# Changing a minibinder against an HK97 gp10 family phage protein

Target, an HK97 gp10 family phage protein from Actinomycetes: MSATLRVRGGKRLRRTLRKAGVDLKRLKAANKAAAEIAKSAAVAATPVGGPYKKAGRGRPRTGGRLKATVRSFASQRSGQIRAGNASRVPYAAPVHWGWPRTKGVQGSGIRPNPWMSTAAKATEPAWLKEYERHVDAIIDSVKGA

Starting minibinder, 67 residues: MLKEFIATLGISRDDDGNPKIFVELLLKRDDGIKRYKEIIAIAKTSEEADRKAKEKLQKAIDEFDNE

Predicted structure:
Amino acid sequence: MSATLRVRGGKRLRRTLRKAGVDLKRLKAANKAAAEIAKSAAVAATPVGGPYKKAGRGRPRTGGRLKATVRSFASQRSGQIRAGNASRVPYAAPVHWGWPRTKGVQGSGIRPNPWMSTAAKATEPAWLKEYERHVDAIIDSVKGA
Amino acid sequence: MLKEFIATLGISRDDDGNPKIFVELLLKRDDGIKRYKEIIAIAKTSEEADRKAKEKLQKAIDEFDNE
């Protein structure tokens, strides 16, 4: 049974490593490395908000405010990718899941584009392998003591 | 109503490897940003987790609008 098919026993792994005296910050690094792989794909796939109209005097500004908010996060328990922020990009969820058409408002509605979930799913073999590489190194360091 | 919310979207896995989707709803207020609700959806597939998260998000927004 390959580890790429199952991610199980995260709580048990943490308990075992703690009993062995491992600093669990090393798991945070493993989770961060895995999350970075998913982040890179999510950044690449992030919908770019339309630039303002080409009419006018310059190159159209490329969108990218949403793309710039895609970040990775990690704890000892998990890795995570996030999109959106409090400042200028409150609309990540409407972009991901869509926004229903408002009756009587022409042009309302946002077509779903679940890019974050799609990117995380598509890169799962890669980030799982990277996570497992880190965990294997941790386990090997304990065995070699 | 989404104009008053800041909705950050997070993607992760639970301890068993199931897709886990996290949405943090924040209200922007004059005195800062305040957490309103945390939505967590877990399912066996990413598509199911997405659908469940969307439903929970809409329910949370509807509840706020009815307060």
């Amino acid at each position: 049974m390959s580890a790429t098919l199952r991610v199980r026993g995260g709580k048990r792994l943490r308990r075992t490593l703690r009993k062995a005296g491992v600093d669990l910050k090393r798991l945070k690094a493993a989770n961060k490395a895995a999350a970075e792989i998913a982040k890179s794909a999510a950044v690449a796939a992030t919908p770019v908000g339309g630039p303002y109209k080409k009419a006018g005097r310059g190159r159209p500004r490329t969108g990218g405010r949403l793309k710039a908010t895609v970040r990775s996060f990690a704890s000892q328990r998990s890795g995570q990718i996030r999109a959106g922020n409090a400042s200028r990009v409150p609309y990540a969820a409407p972009v991901h899941w869509g926004w229903p058409r408002t009756k009587g408002v022409q042009g309302s509605g946002i077509r779903p584009n679940p890019w974050m979930s799609t990117a995380a799913k598509a890169t799962e073999p890669a980030w799982l392998k990277e996570y497992e590489r880190h965990v294997d190194a941790i386990i090997d360091s304990v065995k070699g003591a | 109503m989404l104009k008053e919310f800041i909705a950050t979207l997070g993607i992760s896995r639970d301890d068993d490897g199931n897709p886990k989707i996290f949405v943090e709803l924040l209200l922007k207020r004059d005195d800062g940003i305040k957490r309103y609700k945390e939505i967590i959806a877990i399912a066996k597939t990413s598509e199911e987790a997405d659908r469940k998260a969307k439903e929970k998000l809409q329910k949370a927004i509807d509840e706020f609008d009815n307060e």

Every structure and binding outcome here comes from prediction, with nothing measured.

The binder's first strand pairs with a target strand, with backbone hydrogen bonds from binder Leu9 and Ile11 to target Ala83 and Ile81. Alongside, target Trp97 meets side chains from both binder strands and the helix. Binder Asp50 hydrogen-bonds to target His96, Trp97 and Ser117, while binder Arg13, Asp15 and Glu47 form salt bridges with target Glu124, Arg14 and Lys121, respectively.

Each step starts from the best design so far, the parent, and is compared with it.

## Step 1: S12P and E47F

In this binder, S12P with E47F sharply reduces predicted binding. The parent's Ser12, in the first strand, lies against target Gln80, and its helical Glu47 pairs with target Lys121. The variant has no reliable placement on the target. Proline may distort the pairing strand, but neither change is tested alone. The parent stays.

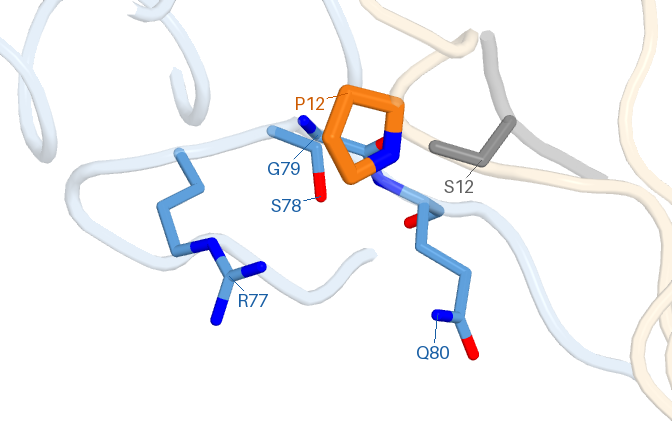
S12P overlaid on the parent's pose near target Arg77 to Gln80, with the old side chain gray, the new one orange and target residues blue. Each close-up shows one of several predicted models, with close polar atoms joined by dashes; some don't hold up in repeat predictions, and the text doesn't count them.

## Step 2: D15I and F22Y

The D15I and F22Y mutant is classed as affinity-reducing in the prediction. Binder loop residue Asp15 originally contacts target Gly10, Lys11 and Arg14, while Phe22, in the second strand, rests against target Arg82. The variant cannot be placed with confidence, so there are no new contacts to explain the loss. Both changes are dropped.

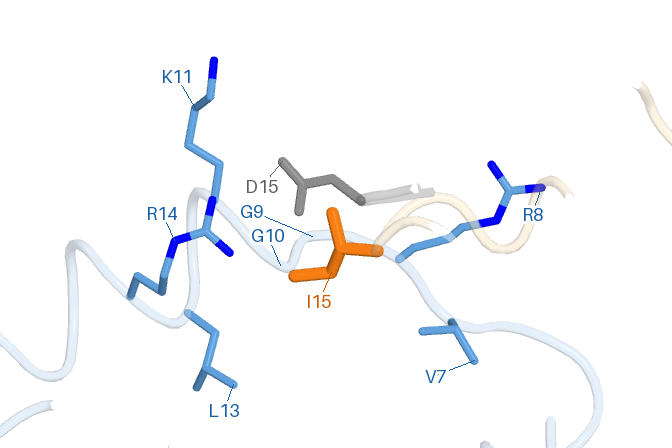
D15I overlaid on the parent's pose, beside target Gly10, Lys11 and Arg14.

## Step 3: D15S

If D15S is tested, it should come out about level with the parent, according to the prediction. Serine keeps the backbone hydrogen bond to target Gly10 but gives up the Lys11 contact and Arg14 salt bridge. That bridge therefore looks dispensable, and its loss alone is unlikely to explain step 2. Asp15 stays.

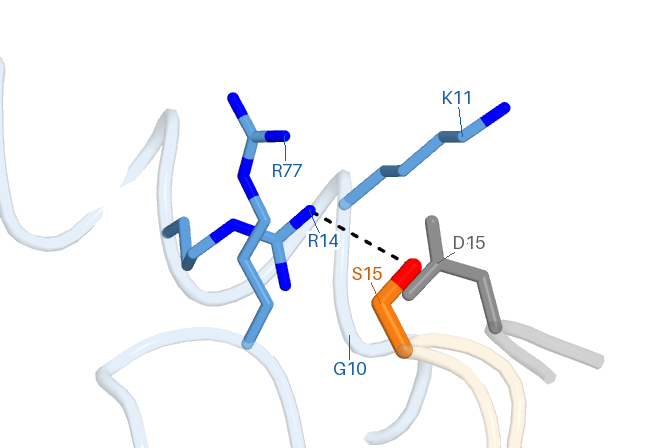
D15S with target Gly10, Lys11 and Arg14.

## Step 4: A53F

The computed affinity of the A53F variant comes out behind the parent's. Ala53 sits on the binder helix against target Trp97, and with phenylalanine there the binding arrangement becomes uncertain. A plausible reading is that a space suited to a methyl group cannot take a ring. Alanine is retained.

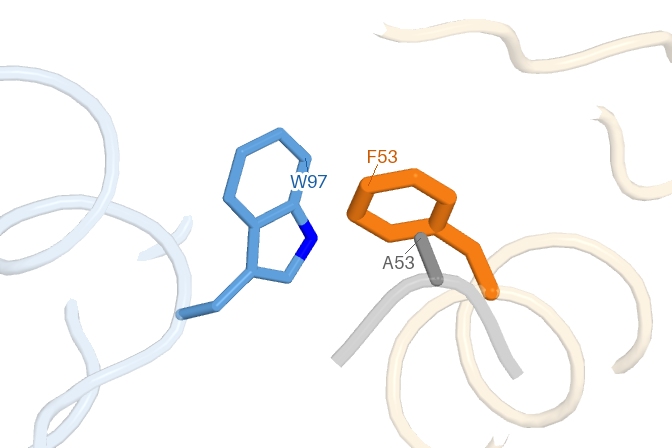
A53F beside target Trp97.

## Step 5: S46I

S46I yields a binder predicted to grip the target more firmly. Serine at this helix position contacts only target Lys121, whereas isoleucine also reaches Ser117 and Ala120. Its branched hydrocarbon probably covers this face of the target helix better. Binder Asp50 settles against target Ser117 too, though it loses a backbone hydrogen bond with Trp97. S46I is carried forward.

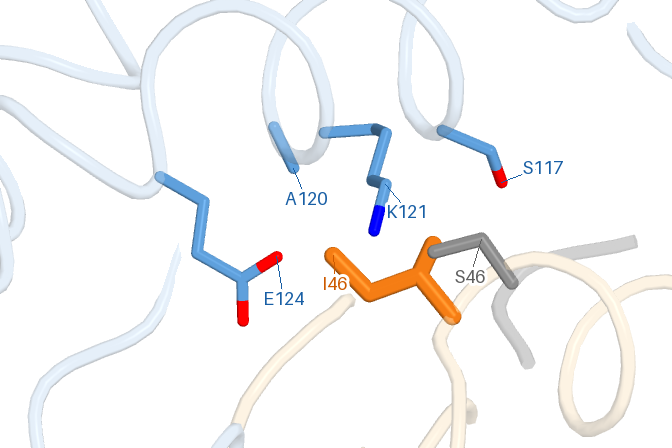
S46I with target Ser117, Ala120 and Lys121.

## Step 6: D16S and K54R

According to the prediction, D16S with K54R makes the binder no better or worse at holding the target. Binder loop position 16 merely grazes the target, at Val7 before and Arg8 after. On the helix, arginine leans on target Trp97 as lysine does, a swap of one long cation for another. Neither change is kept.

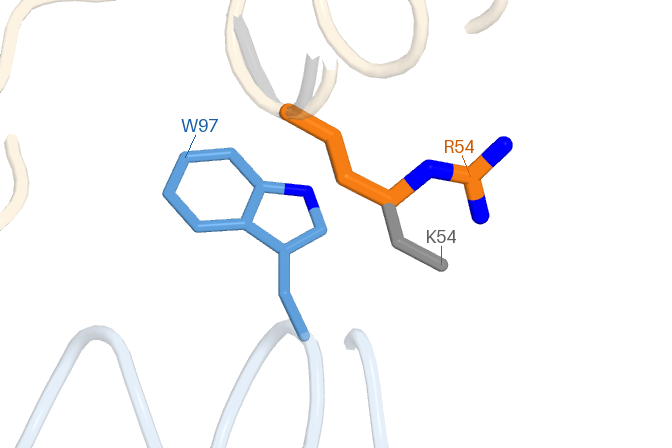
K54R beside target Trp97.

## Step 7: A7S and T8E

In this binder, A7S with T8E boosts predicted binding. Both sit in the first strand. Ser7 keeps the backbone pairing with target Pro90 and adds hydrogen bonds to the backbone of Pro90 and Ala93. Where Thr8 lies against target Gly84 and Asn85, Glu8 keeps Gly84 and forms salt bridges with Arg71 and Arg82.

Binder Leu9 also gains target Ala92, and binder Asp50 recovers its backbone bond with Trp97. Both new side chains find complementary partners, so either could be responsible. Both join the parent.

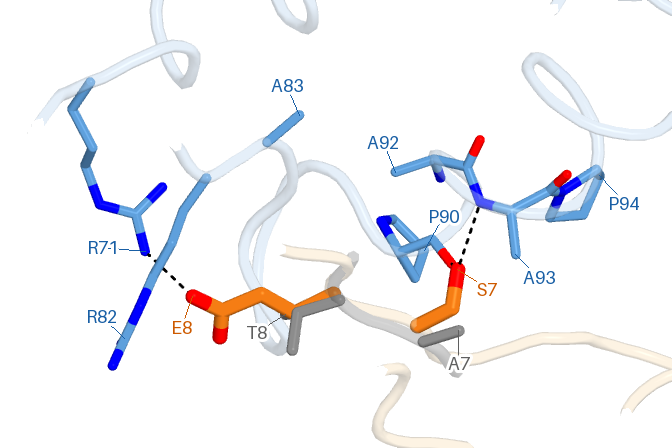
A7S and T8E with target Arg71, Arg82, Pro90 and Ala93.

## Step 8: I6G and V23I

For the I6G and V23I mutant, the computed verdict is affinity-enhancing. Glycine in the first strand gives up most of Ile6's contact with target Ala86 and Pro90, while second-strand position 23 touches target Trp97 before and after. The contacts do not explain the gain. Ile23 might fit more snugly, or Gly6 might relieve crowding. Both are carried forward.

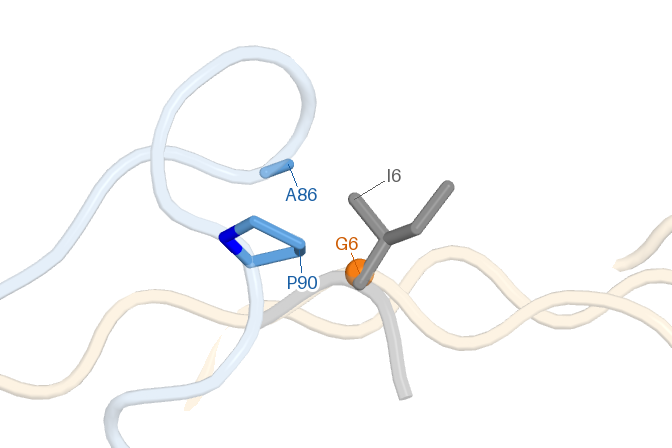
I6G beside target Ala86 and Pro90.

## Step 9: E47Q and K54Q

E47Q with K54Q is expected to come out roughly level with the parent. On the binder helix, Gln47 loses the salt bridge but still touches target Lys121, and Gln54 maintains contact with target Trp97. Neither charge appears essential, at least when both go together. The parent is unchanged.

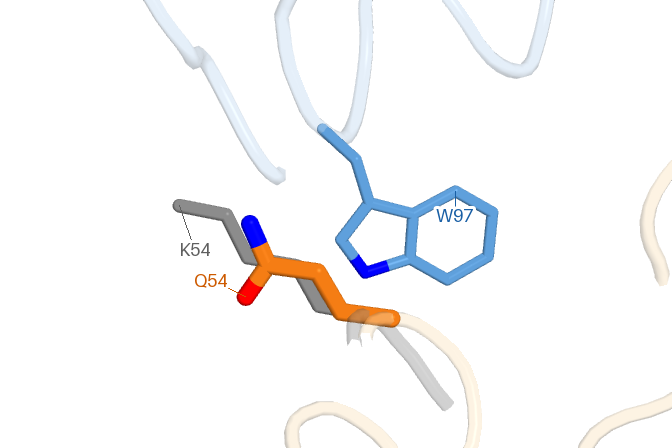
K54Q beside target Trp97.

## Step 10: R13P

Set against the parent, the R13P variant falls behind in predicted affinity. In this parent, first-strand Arg13 lies against target Trp127; proline contacts Ser78 instead. Losing a long side chain against an aromatic ring could matter, as could proline's restricted backbone. Arg13 stays.

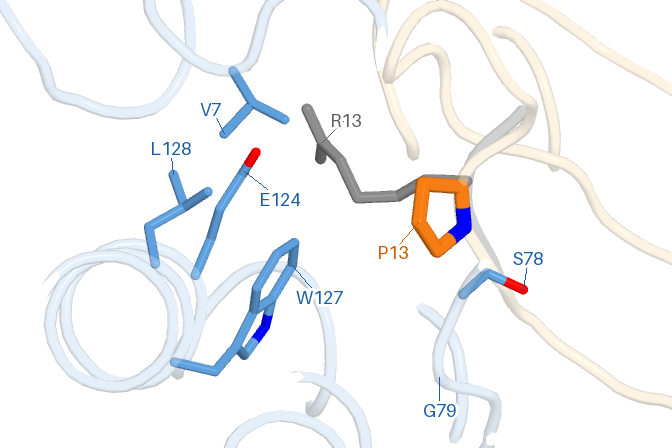
R13P with target Ser78, Glu124 and Trp127.

## Step 11: I46K

I46K yields a binder modelled to grip far less firmly. Ile46's contacts with target Ser117, Ala120 and Lys121 shrink to a glancing touch on Ser117. Binder Asp50 also loses its His96 hydrogen bond and its backbone bond with Trp97, and binder Leu2 leaves target Trp99. A positive charge near target Lys121 probably suits this patch poorly, consistent with the nonpolar preference suggested by step 5. Ile46 stays.

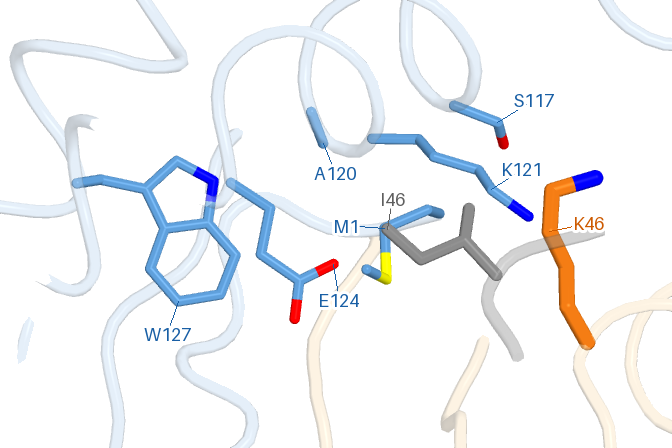
I46K with target Ser117, Ala120 and Lys121.

## Step 12: E47R and D62V

By the prediction, E47R with D62V leaves the binder about as good at holding the target. Arg47 abandons target Lys121, and position 62, farther along the helix, has no lasting target contact in either form. Binder Asp50 loses its bond to target His96. Again the Lys121 salt bridge looks optional. Neither change is adopted.

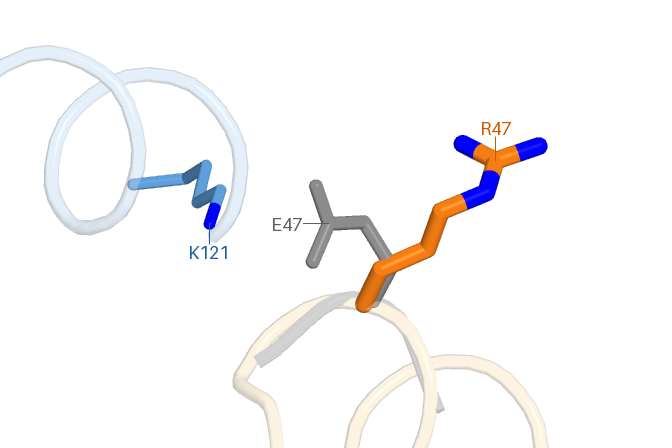
E47R near target Lys121.

## Step 13: G6W and D62Y

Here, G6W with D62Y reduces predicted binding. Binder Trp6 restores contact with target Ala86 and Pro90, while Tyr62 finds no steady partner. Together with step 8, this suggests that bulk at position 6 is unhelpful even when it adds contact, although both comparisons include another change. The parent stays.

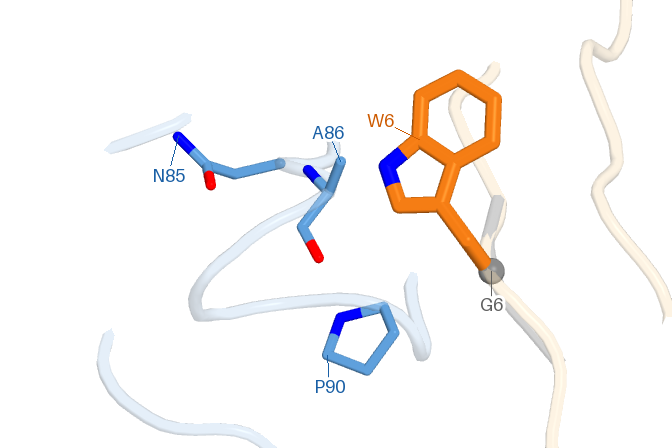
G6W with target Asn85, Ala86 and Pro90.

## Step 14: L9A and I11L

The prediction classes the L9A and I11L mutant as affinity-reducing. Both strand positions keep their backbone hydrogen bonds. However, Ala9 loses target Ala92, His96 and Met116, retaining Trp97, and Leu11 loses target Met116, Ser117 and Ala120. Binder Asp50 sheds contacts as well, though Gln58 picks up target Pro100. Strand pairing apparently needs the support of side chains with suitable size and shape. Both changes are dropped.

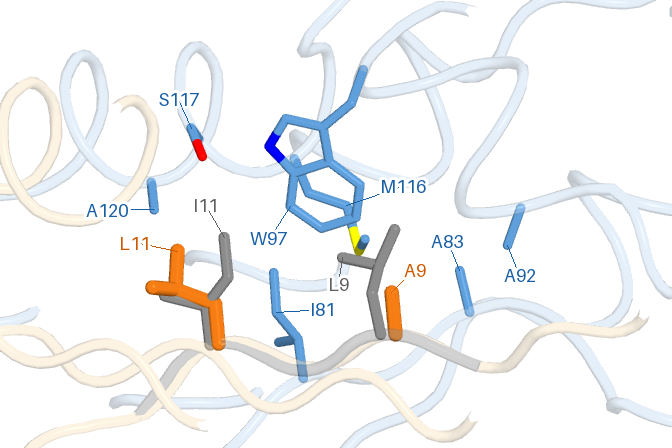
L9A and I11L with target Ile81, Ala83, Trp97 and Met116.

## Step 15: Q58F

If Q58F is tested, it is predicted to come out ahead of the parent. Gln58 on the binder helix has no persistent target contact, whereas phenylalanine lies against target Trp99 and Pro100. Aromatic rings fit well against tryptophan and proline, which likely explains the gain. Binder Leu2 also reaches target Val105, and binder Asp62 forms a salt bridge with target Lys103. Q58F joins the parent.

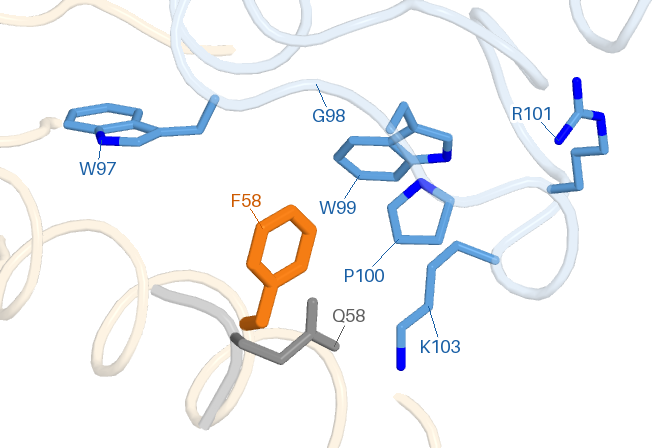
Q58F with target Trp99, Pro100 and Lys103.

## Step 16: L2S and D50S

The modelled affinity of the L2S and D50S variant comes out behind. Near the binder's N terminus, Ser2 loses leucine's contacts with target Trp99 and Val105. On the helix, Ser50 still hydrogen-bonds to target Trp97 but no longer to His96 or Ser117. Binder Ile11 and Ile46 also lose target Ala120, and Leu57 loses Trp97. Either shortened side chain could be at fault, and neither is kept.

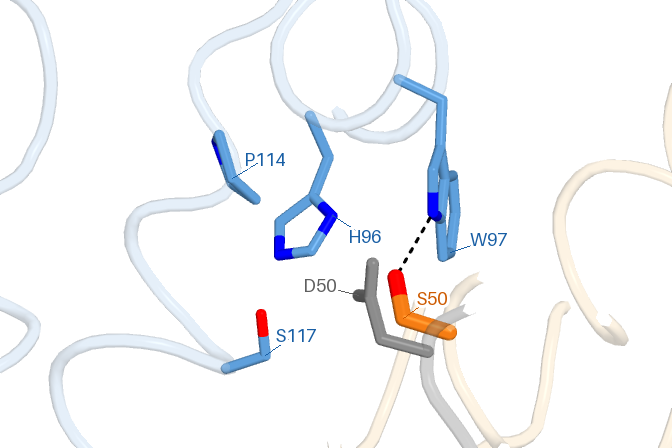
D50S with target His96, Trp97 and Ser117.

## Step 17: F5Y and K54L

F5Y with K54L yields a binder expected to grip less firmly. First-strand Phe5 touches target Ala93, Pro94 and Trp99, but tyrosine keeps only Trp99. Leu54 still meets target Trp97. Elsewhere, binder Leu57 gains Trp99, while packing against target Ser117 and Ala120 thins. The added hydroxyl may fit this nonpolar patch poorly, but K54L could contribute. The parent stays.

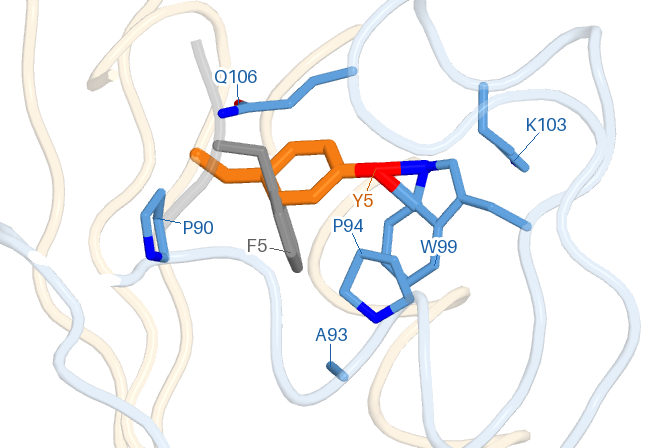
F5Y with target Ala93, Pro94 and Trp99.

## Step 18: L26K

According to the prediction, L26K makes little difference to the binder's hold. Lysine at this second-strand position preserves contact with target Ala86 and adds a hydrogen bond to Ser87. Such a bond may gain little when water can satisfy the same groups. Leu26 stays.

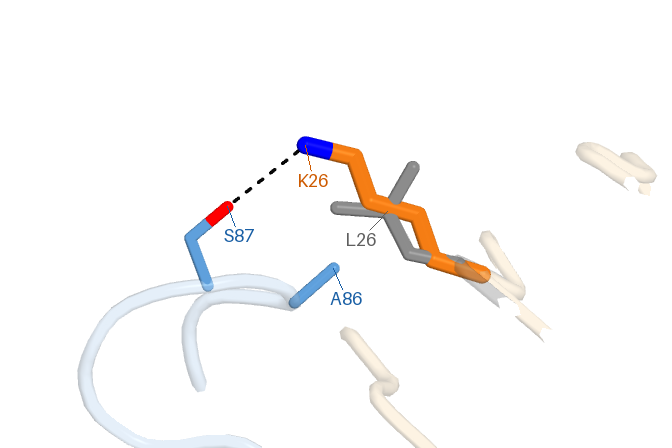
L26K with target Ala86 and Ser87.

## Step 19: F5M

In this binder, F5M does not appreciably alter predicted binding. Methionine keeps target Pro94 and Trp99 but loses Ala93, and binder Leu2 slips off target Val105. A flexible nonpolar side chain seems able to stand in for the ring. Phe5 is retained.

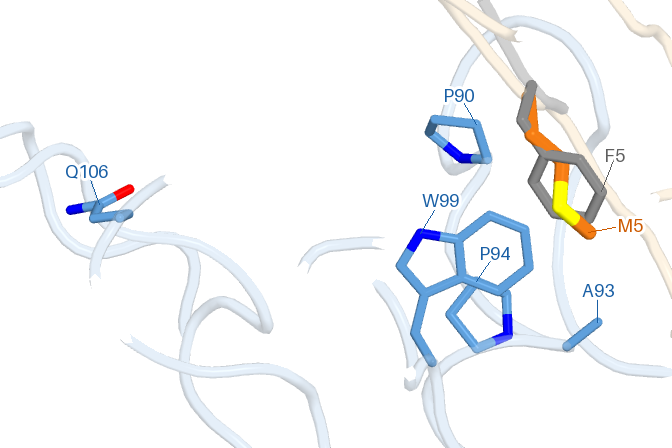
F5M with target Ala93, Pro94 and Trp99.

## The resulting design and what the target wants

The best design is the one from step 15, carrying I6G, A7S, T8E, V23I, S46I and Q58F. It is predicted to bind far better than the start, with a confidently modelled interface.

Final sequence: MLKEFGSELGISRDDDGNPKIFIELLLKRDDGIKRYKEIIAIAKTIEEADRKAKEKLFKAIDEFDNE

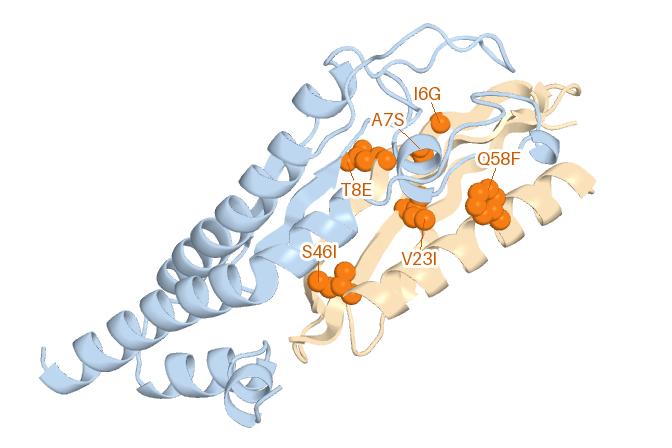
The final complex, with the target pale blue, the binder pale orange and side chains that differ from the start as orange spheres.

The predictions favor a strand paired with target Ile81 and Ala83, supported by binder Leu9 and Ile11 against target Met116. Around target Trp97, they favor a close nonpolar fit from binder Ile21, Ile23, Leu57 and a small Ala53, with Asp50 supplying hydrogen bonds.

The clearest individual gains come from a branched hydrophobic residue at binder position 46, facing target Ala120, and an aromatic at 58, facing target Trp99 and Pro100. Nonpolar side chains at binder positions 2 and 5 also cover Trp99. A small hydroxyl at 7 and an acid at 8, the latter facing target Arg71 and Arg82, are favored as a pair, as are Gly6 and Ile23. The charges at binder positions 15, 47 and 54 appear more negotiable.

The predictions argue against lysine at binder position 46, phenylalanine at 53 and proline at 13. With less certainty, because the changes come in pairs, they also disfavor proline at 12, bulk at 6, tyrosine at 5 and shorter side chains at 2, 9 and 50.